# Mutational analysis of a nanobody designed against a bacterial acylphosphatase

Target acylphosphatase: MKAKILQINVIGRVQGVFFREYTRRTAQKLGITGWVKNCPDGSVELMASGTNEQLDALITWLYHGSPNAEVQKVFSKVISPEQTFHSFEITF

Starting nanobody: QVQLQESGGGLVQAGGSLRLSCAASGRTDSIYIMAWFRQTPGKEREFVAAINRATGRTLYADSVKGRLTISRGNAKNTVSLQMNVLKPDDTAVYYCAALVVRRGIYSAYWGQGTQVTVSS

Co-folded model of the target and the binder:
């Protein structure tokens, strides 16, 4: 199965609630590489590389999120496979 | 809206088996993935297994591979989780989830959970 890359945007009460740390742990357990960051508009953005099945599991989890998060919307688009990631990390 | 109802949880001795079921109702026509997650108190909710509705492809967490099996149920929009060779570490609330996608916008729906307790 081939990996693909999604740019994912998470909208809601998702900053200041440890959302990025929980996302990193979950992505790593799923075998997903990429990064997660807070955006100036209060949202969270991910770049996530994995199989369709891995990415679908991550997106399902994102709606649960960290204990104090309140996720309203998750959407994504497929990104050209010109990037390579070696781990999943929080970035800034 | 999608509603999910889990069943089949309970108390079982280590080495035993249980079969969980989850039925989806409501606006189910756009369900793309059905999945199981589990959570113990004080820990993050973790992925267990998922199945793609259309293709039947599955994914399992490494910790359950070979022991737990997700499959489509008899009724449309039903999945089950066959749990074999259960260990005390499998004790958790098991949540069914459904992922719906339209034009790149996702919605996830969660059941209320069913308790599985594995005694030593």
């Amino acid at each position: 199965m081939k990996a693909k890359i999604l740019q994912i945007n998470v909208i809601g009460r998702v900053q200041g609630v440890f959302f990025r740390e929980y996302t990193r742990r979950t992505a790593q357990k799923l075998g997903i590489t990429g990064w997660v960051k807070n955006c100036p508009d209060g949202s969270v953005e991910l770049m996530a590389s994995g199989t369709n099945e891995q990415l679908d599991a991550l997106i399902t989890w994102l709606y649960h999120g960290s204990p104090n998060a309140e996720v309203q919307k998750v959407f994504s688009k497929v990104i050209s496979p010109e990037q390579t990631f070696h781990s999943f990390e929080i970035t800034f | 809206q999608v509603q999910l109802q889990e069943s089949g949880g309970g108390l079982v001795q280590a080495g035993g088996s249980l079969r969980l079921s989850c039925a989806a109702s409501g606006r189910t026509d756009s369900i793309y993935i059905m999945a199981w997650f589990r959570q113990t108190p004080g820990k993050e909710r973790e992925f267990v297994a998922a199945i793609n509705r259309a293709t039947g492809r599955t994914l399992y967490a490494d910790s359950v591979k070979g022991r737990l099996t997700i499959s489509r149920g008899n009724a449309k929009n039903t999945v089950s989780l066959q749990m074999n060779v259960l260990k005390p570490d499998d004790t958790a609330v098991y949540y069914c989830a459904a992922l719906v996608v339209r034009r790149g916008i996702y919605s996830a729906y969660w059941g209320q959970g069913t308790q599985v307790t594995v005694s030593s």

Residues are numbered sequentially along each chain, without an antibody numbering scheme. The site comprised the target's helical residues from E53 to H64, nearby Y22, R25, K29 and L30, and a strand running from V74 to S76. The nanobody met it with its framework and all three CDR loops. All structures and outcomes here were computed rather than measured, and may not reflect real binding. Each step mutated the current lead, initially the starting nanobody, and was compared with it.

## CDR2 and target E53

Carrying L59I and I105L, the nanobody was predicted to bind less readily. In CDR2, I59 lay against target E53 and Q54 just as leucine had, while in CDR3, L105 packed on target F75, which isoleucine had only grazed. These contacts did not explain the decline, and the pair was discarded.

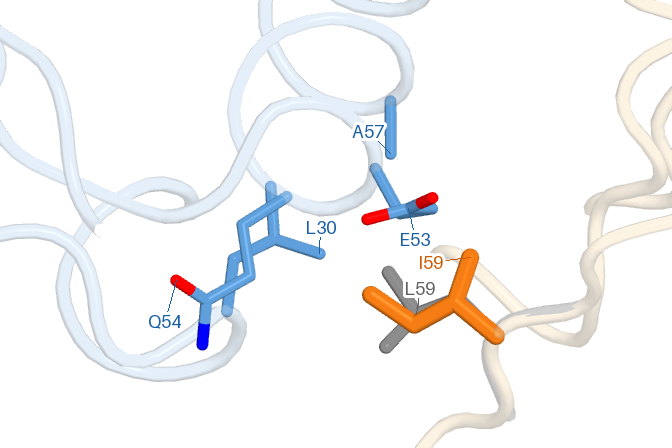
Binder L59I near target L30, E53, Q54 and A57, with the old side chain in gray, the new one in orange and target residues in blue. Here and below, any dashes link polar atoms that lie close in one sampled model; the text follows the consensus of the predictions, so the two can differ.

As a result of L59V and A97G, predicted affinity fell sharply. Binder L59 had rested on target E53 and Q54, and A97 in CDR3 had brushed target T60, but the variant could not be placed reliably. Valine's shorter reach or glycine's flexibility may have been responsible.

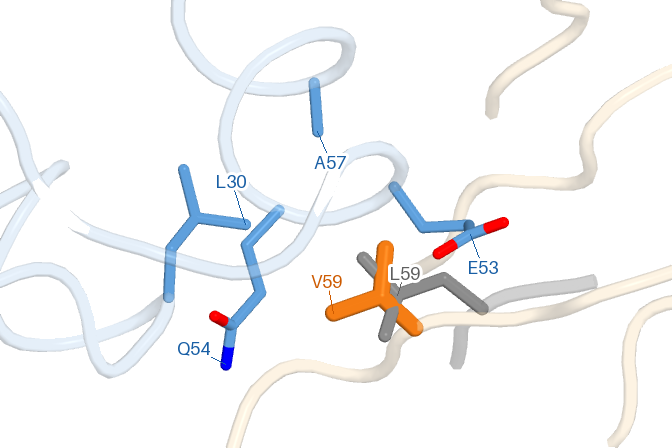
Binder L59V near target L30, E53, Q54 and A57.

Introducing T55S and R57K in CDR2 left modelled binding essentially steady. Neither threonine nor serine at 55 made lasting contact, and K57 lay against target E53 as arginine had. Either long, positive side chain seemed to suit this acidic neighbor, and the starting design remained the lead.

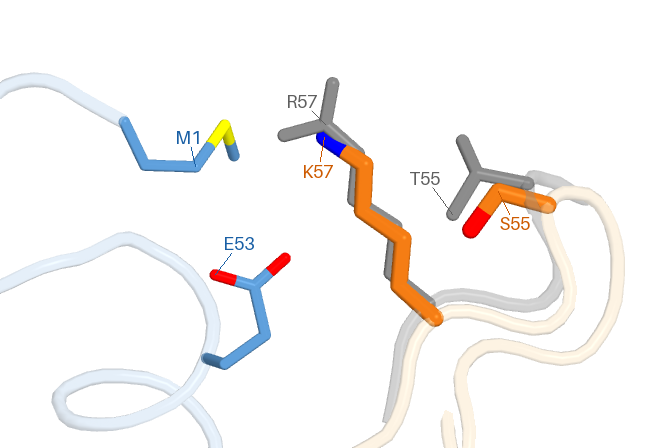
Binder R57K and T55S, with target M1 and E53.

## CDR3 along the target's helix and strand

Applied to the current lead, A108I strongly disfavored predicted binding. The binder's alanine had sat against target Y63, whereas isoleucine yielded no dependable complex. Since this mutation was made alone, the result suggested that the position had little room for a bulky, branched side chain.

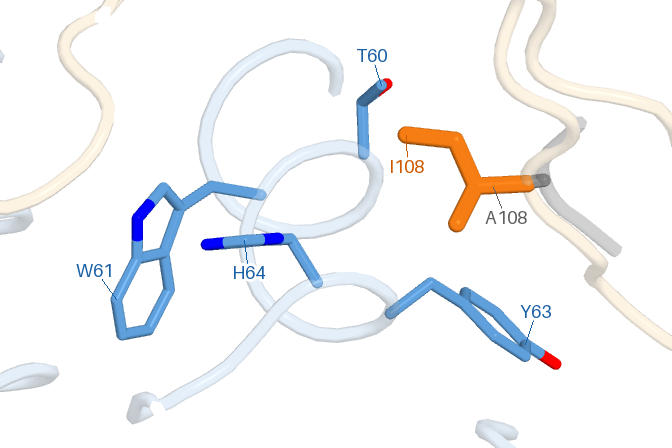
Binder A108I overlaid on the earlier pose, near target T60, W61, Y63 and H64.

Where L99I and G104T were made, computed affinity dropped steeply. Binder L99 had packed against target D56 and I59, and G104 had formed a backbone hydrogen bond with target S76; the variant's placement was uncertain. Threonine may have resisted a backbone shape open to glycine, although the altered branching at 99 could also have contributed.

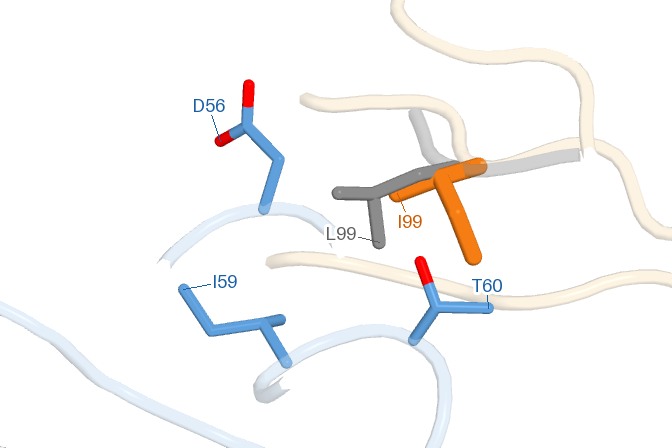
Binder L99I near target D56, I59 and T60.

With Y32H in CDR1 and A108D in CDR3, the nanobody was expected to bind far less readily. Binder Y32 had packed on and hydrogen-bonded to target D56, and A108 had met target Y63, but no reliable arrangement emerged for the variant. Aspartate, being larger and charged, plausibly crowded position 108, though its effect could not be separated from that of histidine.

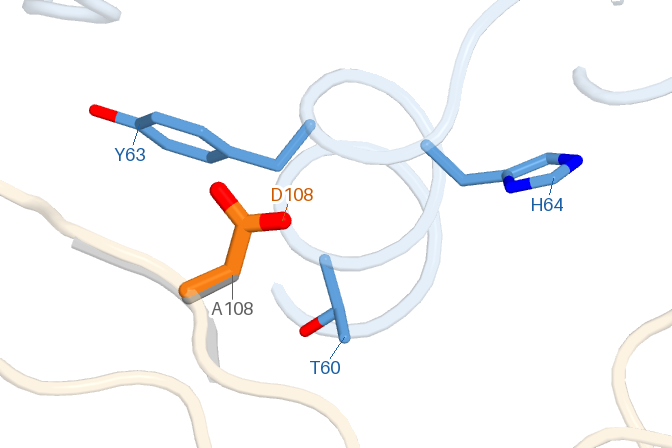
Binder A108D overlaid on the earlier pose, near target T60, Y63 and H64.

Following R57N and Y106P, predicted affinity decreased greatly. Binder R57 had leaned on target E53, while Y106 had packed against target I59 and hydrogen-bonded through its backbone to target Y63 and V74. The new complex was poorly defined. Proline lacks an amide hydrogen and could have disrupted those bonds, while asparagine removed a positive charge beside E53.

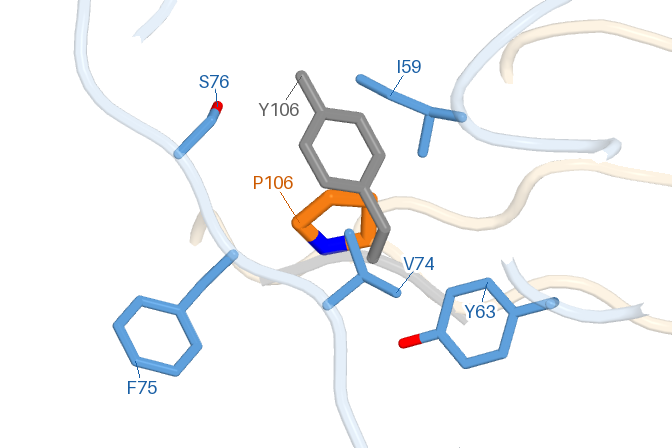
Binder Y106P overlaid on the earlier pose, near target I59, Y63 and V74 to S76.

When L59H and Y106I were introduced, modelled binding became much looser. The nanobody adopted a different pose: H59 left target E53 and Q54 to pack on target Y63 and hydrogen-bond to its backbone, and I106 moved to target T26, K29 and L30. The new contacts apparently did not compensate for the original arrangement, and the starting design still led.

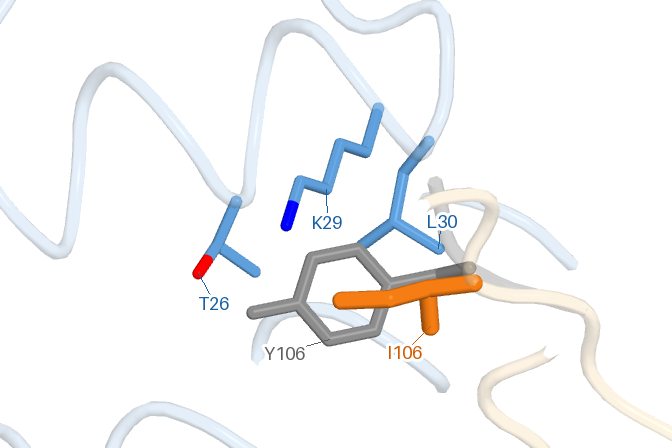
Binder Y106I near target T26, K29 and L30, with the old binder overlaid on the new pose.

## Target D56 and the surrounding loops

Applied together, I33T in CDR1 and R53L in CDR2 favored predicted binding, and the variant became the current lead. Binder I33 had packed on target D56, which threonine only skimmed, and position 53 made no stable contact before or after. Binder L99 also lost its packing on target I59. The contacts did not account for the gain, although a small polar residue may have suited the aspartate better than a hydrophobic one.

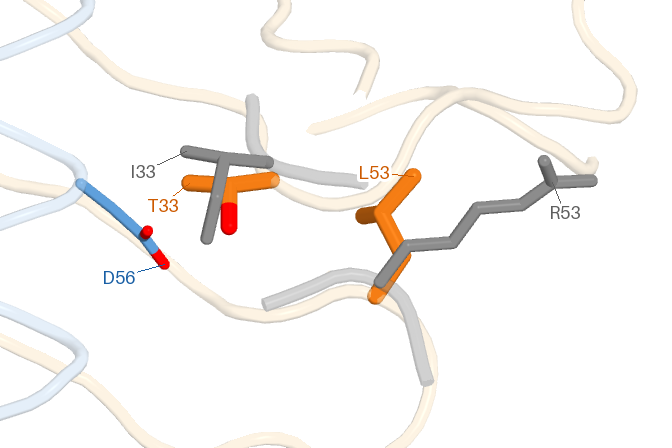
Binder I33T and R53L, with target D56.

Where I105V and Y106E were made in CDR3, computed affinity fell a long way, and the lead was retained. Binder I105 had only grazed target V74 and F75, whereas Y106 had engaged target I59, Y63 and V74. The variant had no trustworthy pose. A negative charge against hydrophobic I59 seemed the likelier cause, though the mutations were not separated.

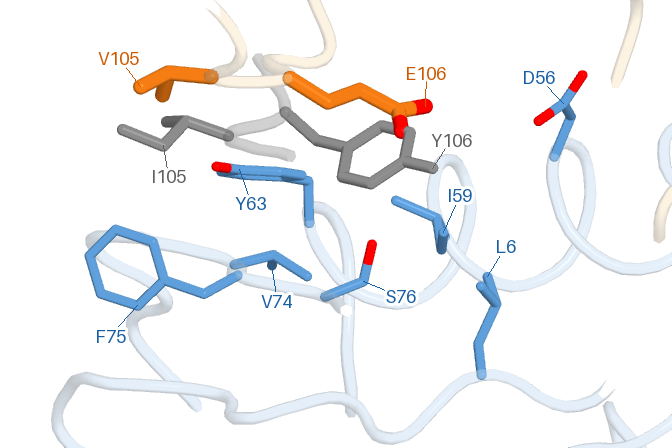
Binder Y106E and I105V overlaid on the earlier pose, with target L6, I59, Y63 and V74 to S76.

Bearing Y32N, the nanobody was predicted to bind more readily, and this variant took over as lead. Tyrosine had by then only packed against target D56, whereas asparagine hydrogen-bonded to it. Binder T33 gained a hydrogen bond to D56 too, and Y106 gained packing on target F75, while A108 lost a contact with target T60. The shorter side chain probably let CDR1 offer two donors to the carboxylate.

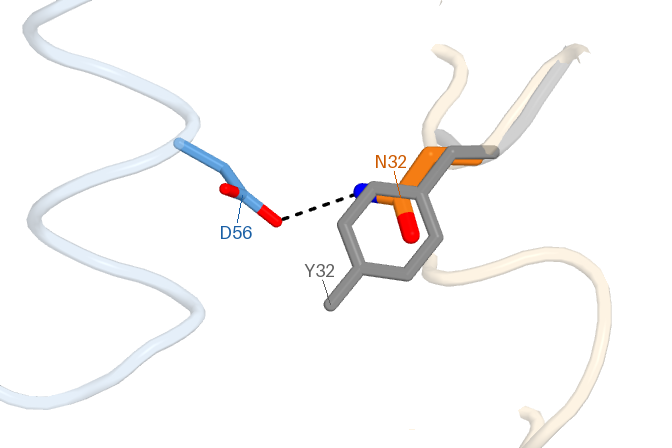
Binder Y32N beside target D56.

As a result of L99E and S107H in CDR3, expected affinity decreased sharply, so neither was kept. Binder L99 had rested on target D56 and S107 had lightly touched target Y63; the variant could not be positioned with confidence. Glutamate may have been repelled by D56, and histidine may have crowded Y63.

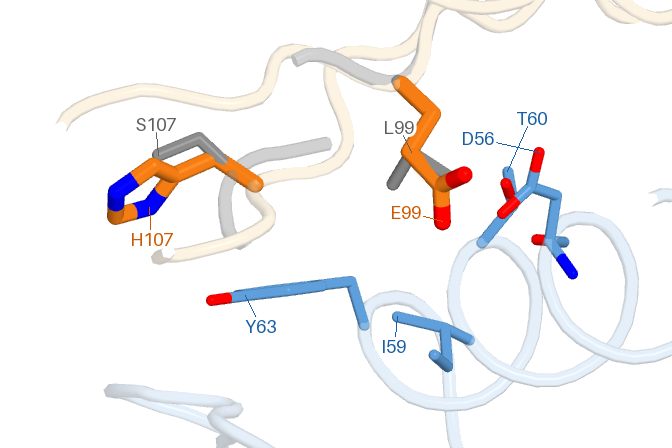
Binder L99E and S107H overlaid on the earlier pose, with target D56, I59, T60 and Y63.

## The loop periphery and the strand contact

Introducing A54D and R57K in CDR2 left modelled binding about the same, and the lead did not change. Position 54 had no persistent target contact with either residue. Binder R57 had touched target M1 and E53, and lysine kept only E53, suggesting that M1 contributed little.

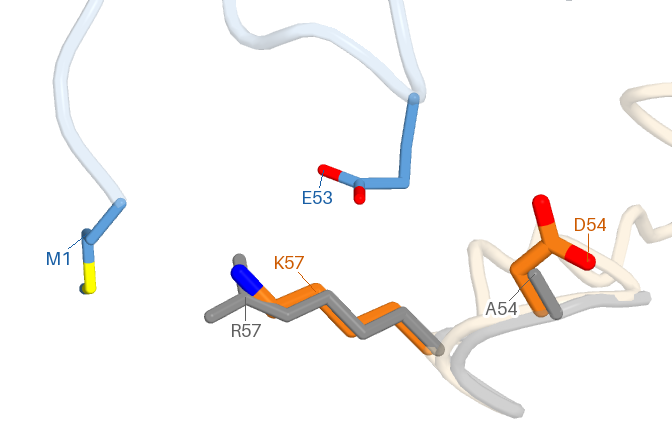
Binder R57K and A54D, with target M1 and E53.

Applied to the current lead, D29F in CDR1 and V101N in CDR3 favored predicted binding, and both were carried forward. Neither position contacted the target consistently before or after, but binder L99 regained its packing on target I59. An indirect effect on loop shape was possible, although it could not be assigned to either mutation.

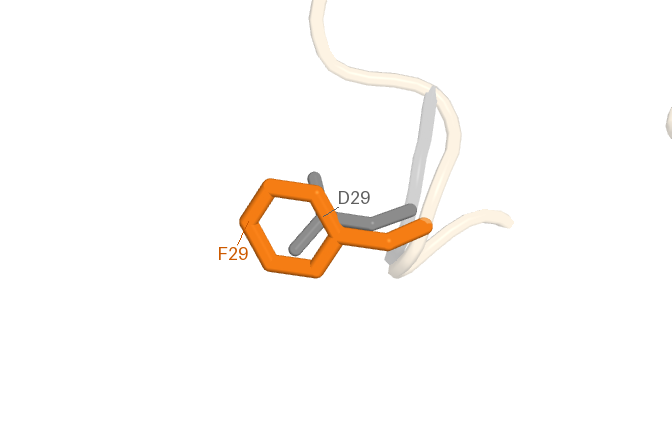
Binder D29F, with no target residue close enough to be drawn.

Where Y106I was made alone, computed affinity slipped, and tyrosine was retained. Isoleucine preserved the backbone hydrogen bonds to target Y63 and V74 and the packing on target I59. It lost tyrosine's packing along target V74, F75 and S76, as well as a hydrogen bond to S76. New contacts from binder L99 to target T60 and from binder I105 to target F75 apparently could not replace the long ring and its hydroxyl.

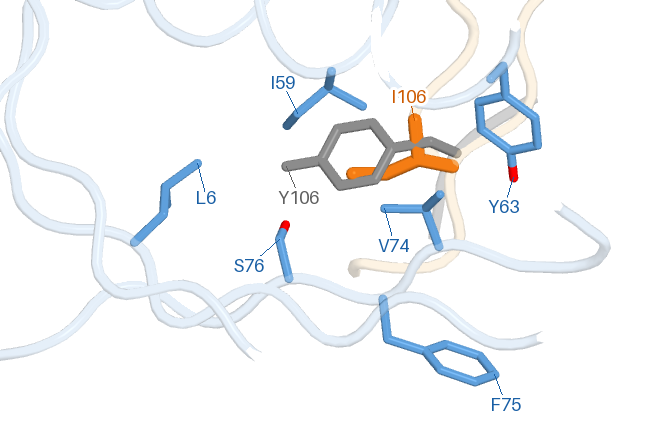
Binder Y106I near target L6, I59, Y63 and V74 to S76.

Given A54D and R57K on this newer background, the nanobody was predicted to bind much as before, and the lead stood. Position 54 again made no lasting contact, and K57 took over arginine's packing on target E53. A salt bridge between binder E44 and target K29 disappeared without evident cost.

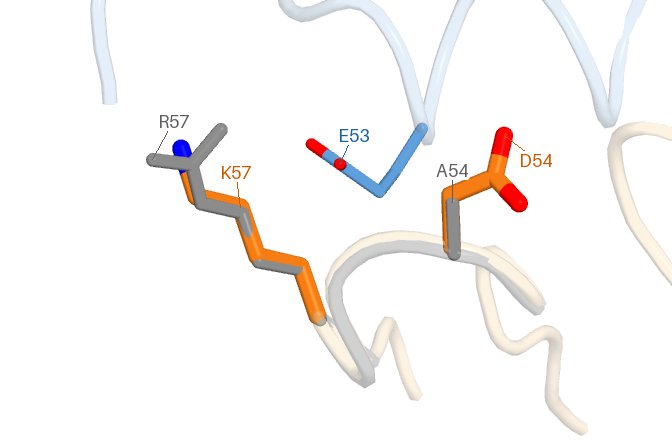
Binder R57K and A54D, with target E53.

## What the target wants from a binder

The best design carried D29F, Y32N, I33T, R53L and V101N. It had a confidently modelled interface and was predicted to bind far better than the starting nanobody.

Final nanobody: QVQLQESGGGLVQAGGSLRLSCAASGRTFSINTMAWFRQTPGKEREFVAAINLATGRTLYADSVKGRLTISRGNAKNTVSLQMNVLKPDDTAVYYCAALVNRRGIYSAYWGQGTQVTVSS

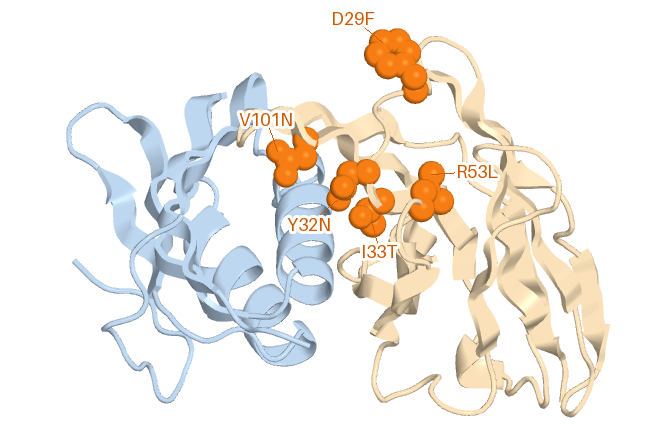
The final complex, with the target in pale blue, the binder in pale orange and side chains that differ from the start as orange spheres.

The predictions favored small hydrogen-bond donors facing target D56, supplied by binder N32 and T33. In CDR3 they favored tyrosine at 106, spanning target I59 and the V74 to S76 strand, and alanine at 108 against target Y63. Leucine at 99, against target D56 and I59, and glycine at 104, paired with target S76, also belonged to the preferred arrangement. Near target E53, leucine at 59 was retained, and either arginine or lysine served at 57.

The framework contacts were never tested by mutation. Binder F37, F47 and W110 covered target L30, A57, T60, W61 and H64, binder R45 met target W61 and H64, and binder E44 formed salt bridges with target R25 and K29.

The predictions argued most directly against isoleucine at binder positions 106 and 108. On the weaker evidence of paired mutations, they also disfavored acidic residues at 99, 106 or 108, proline at 106, and replacing G104 or L59.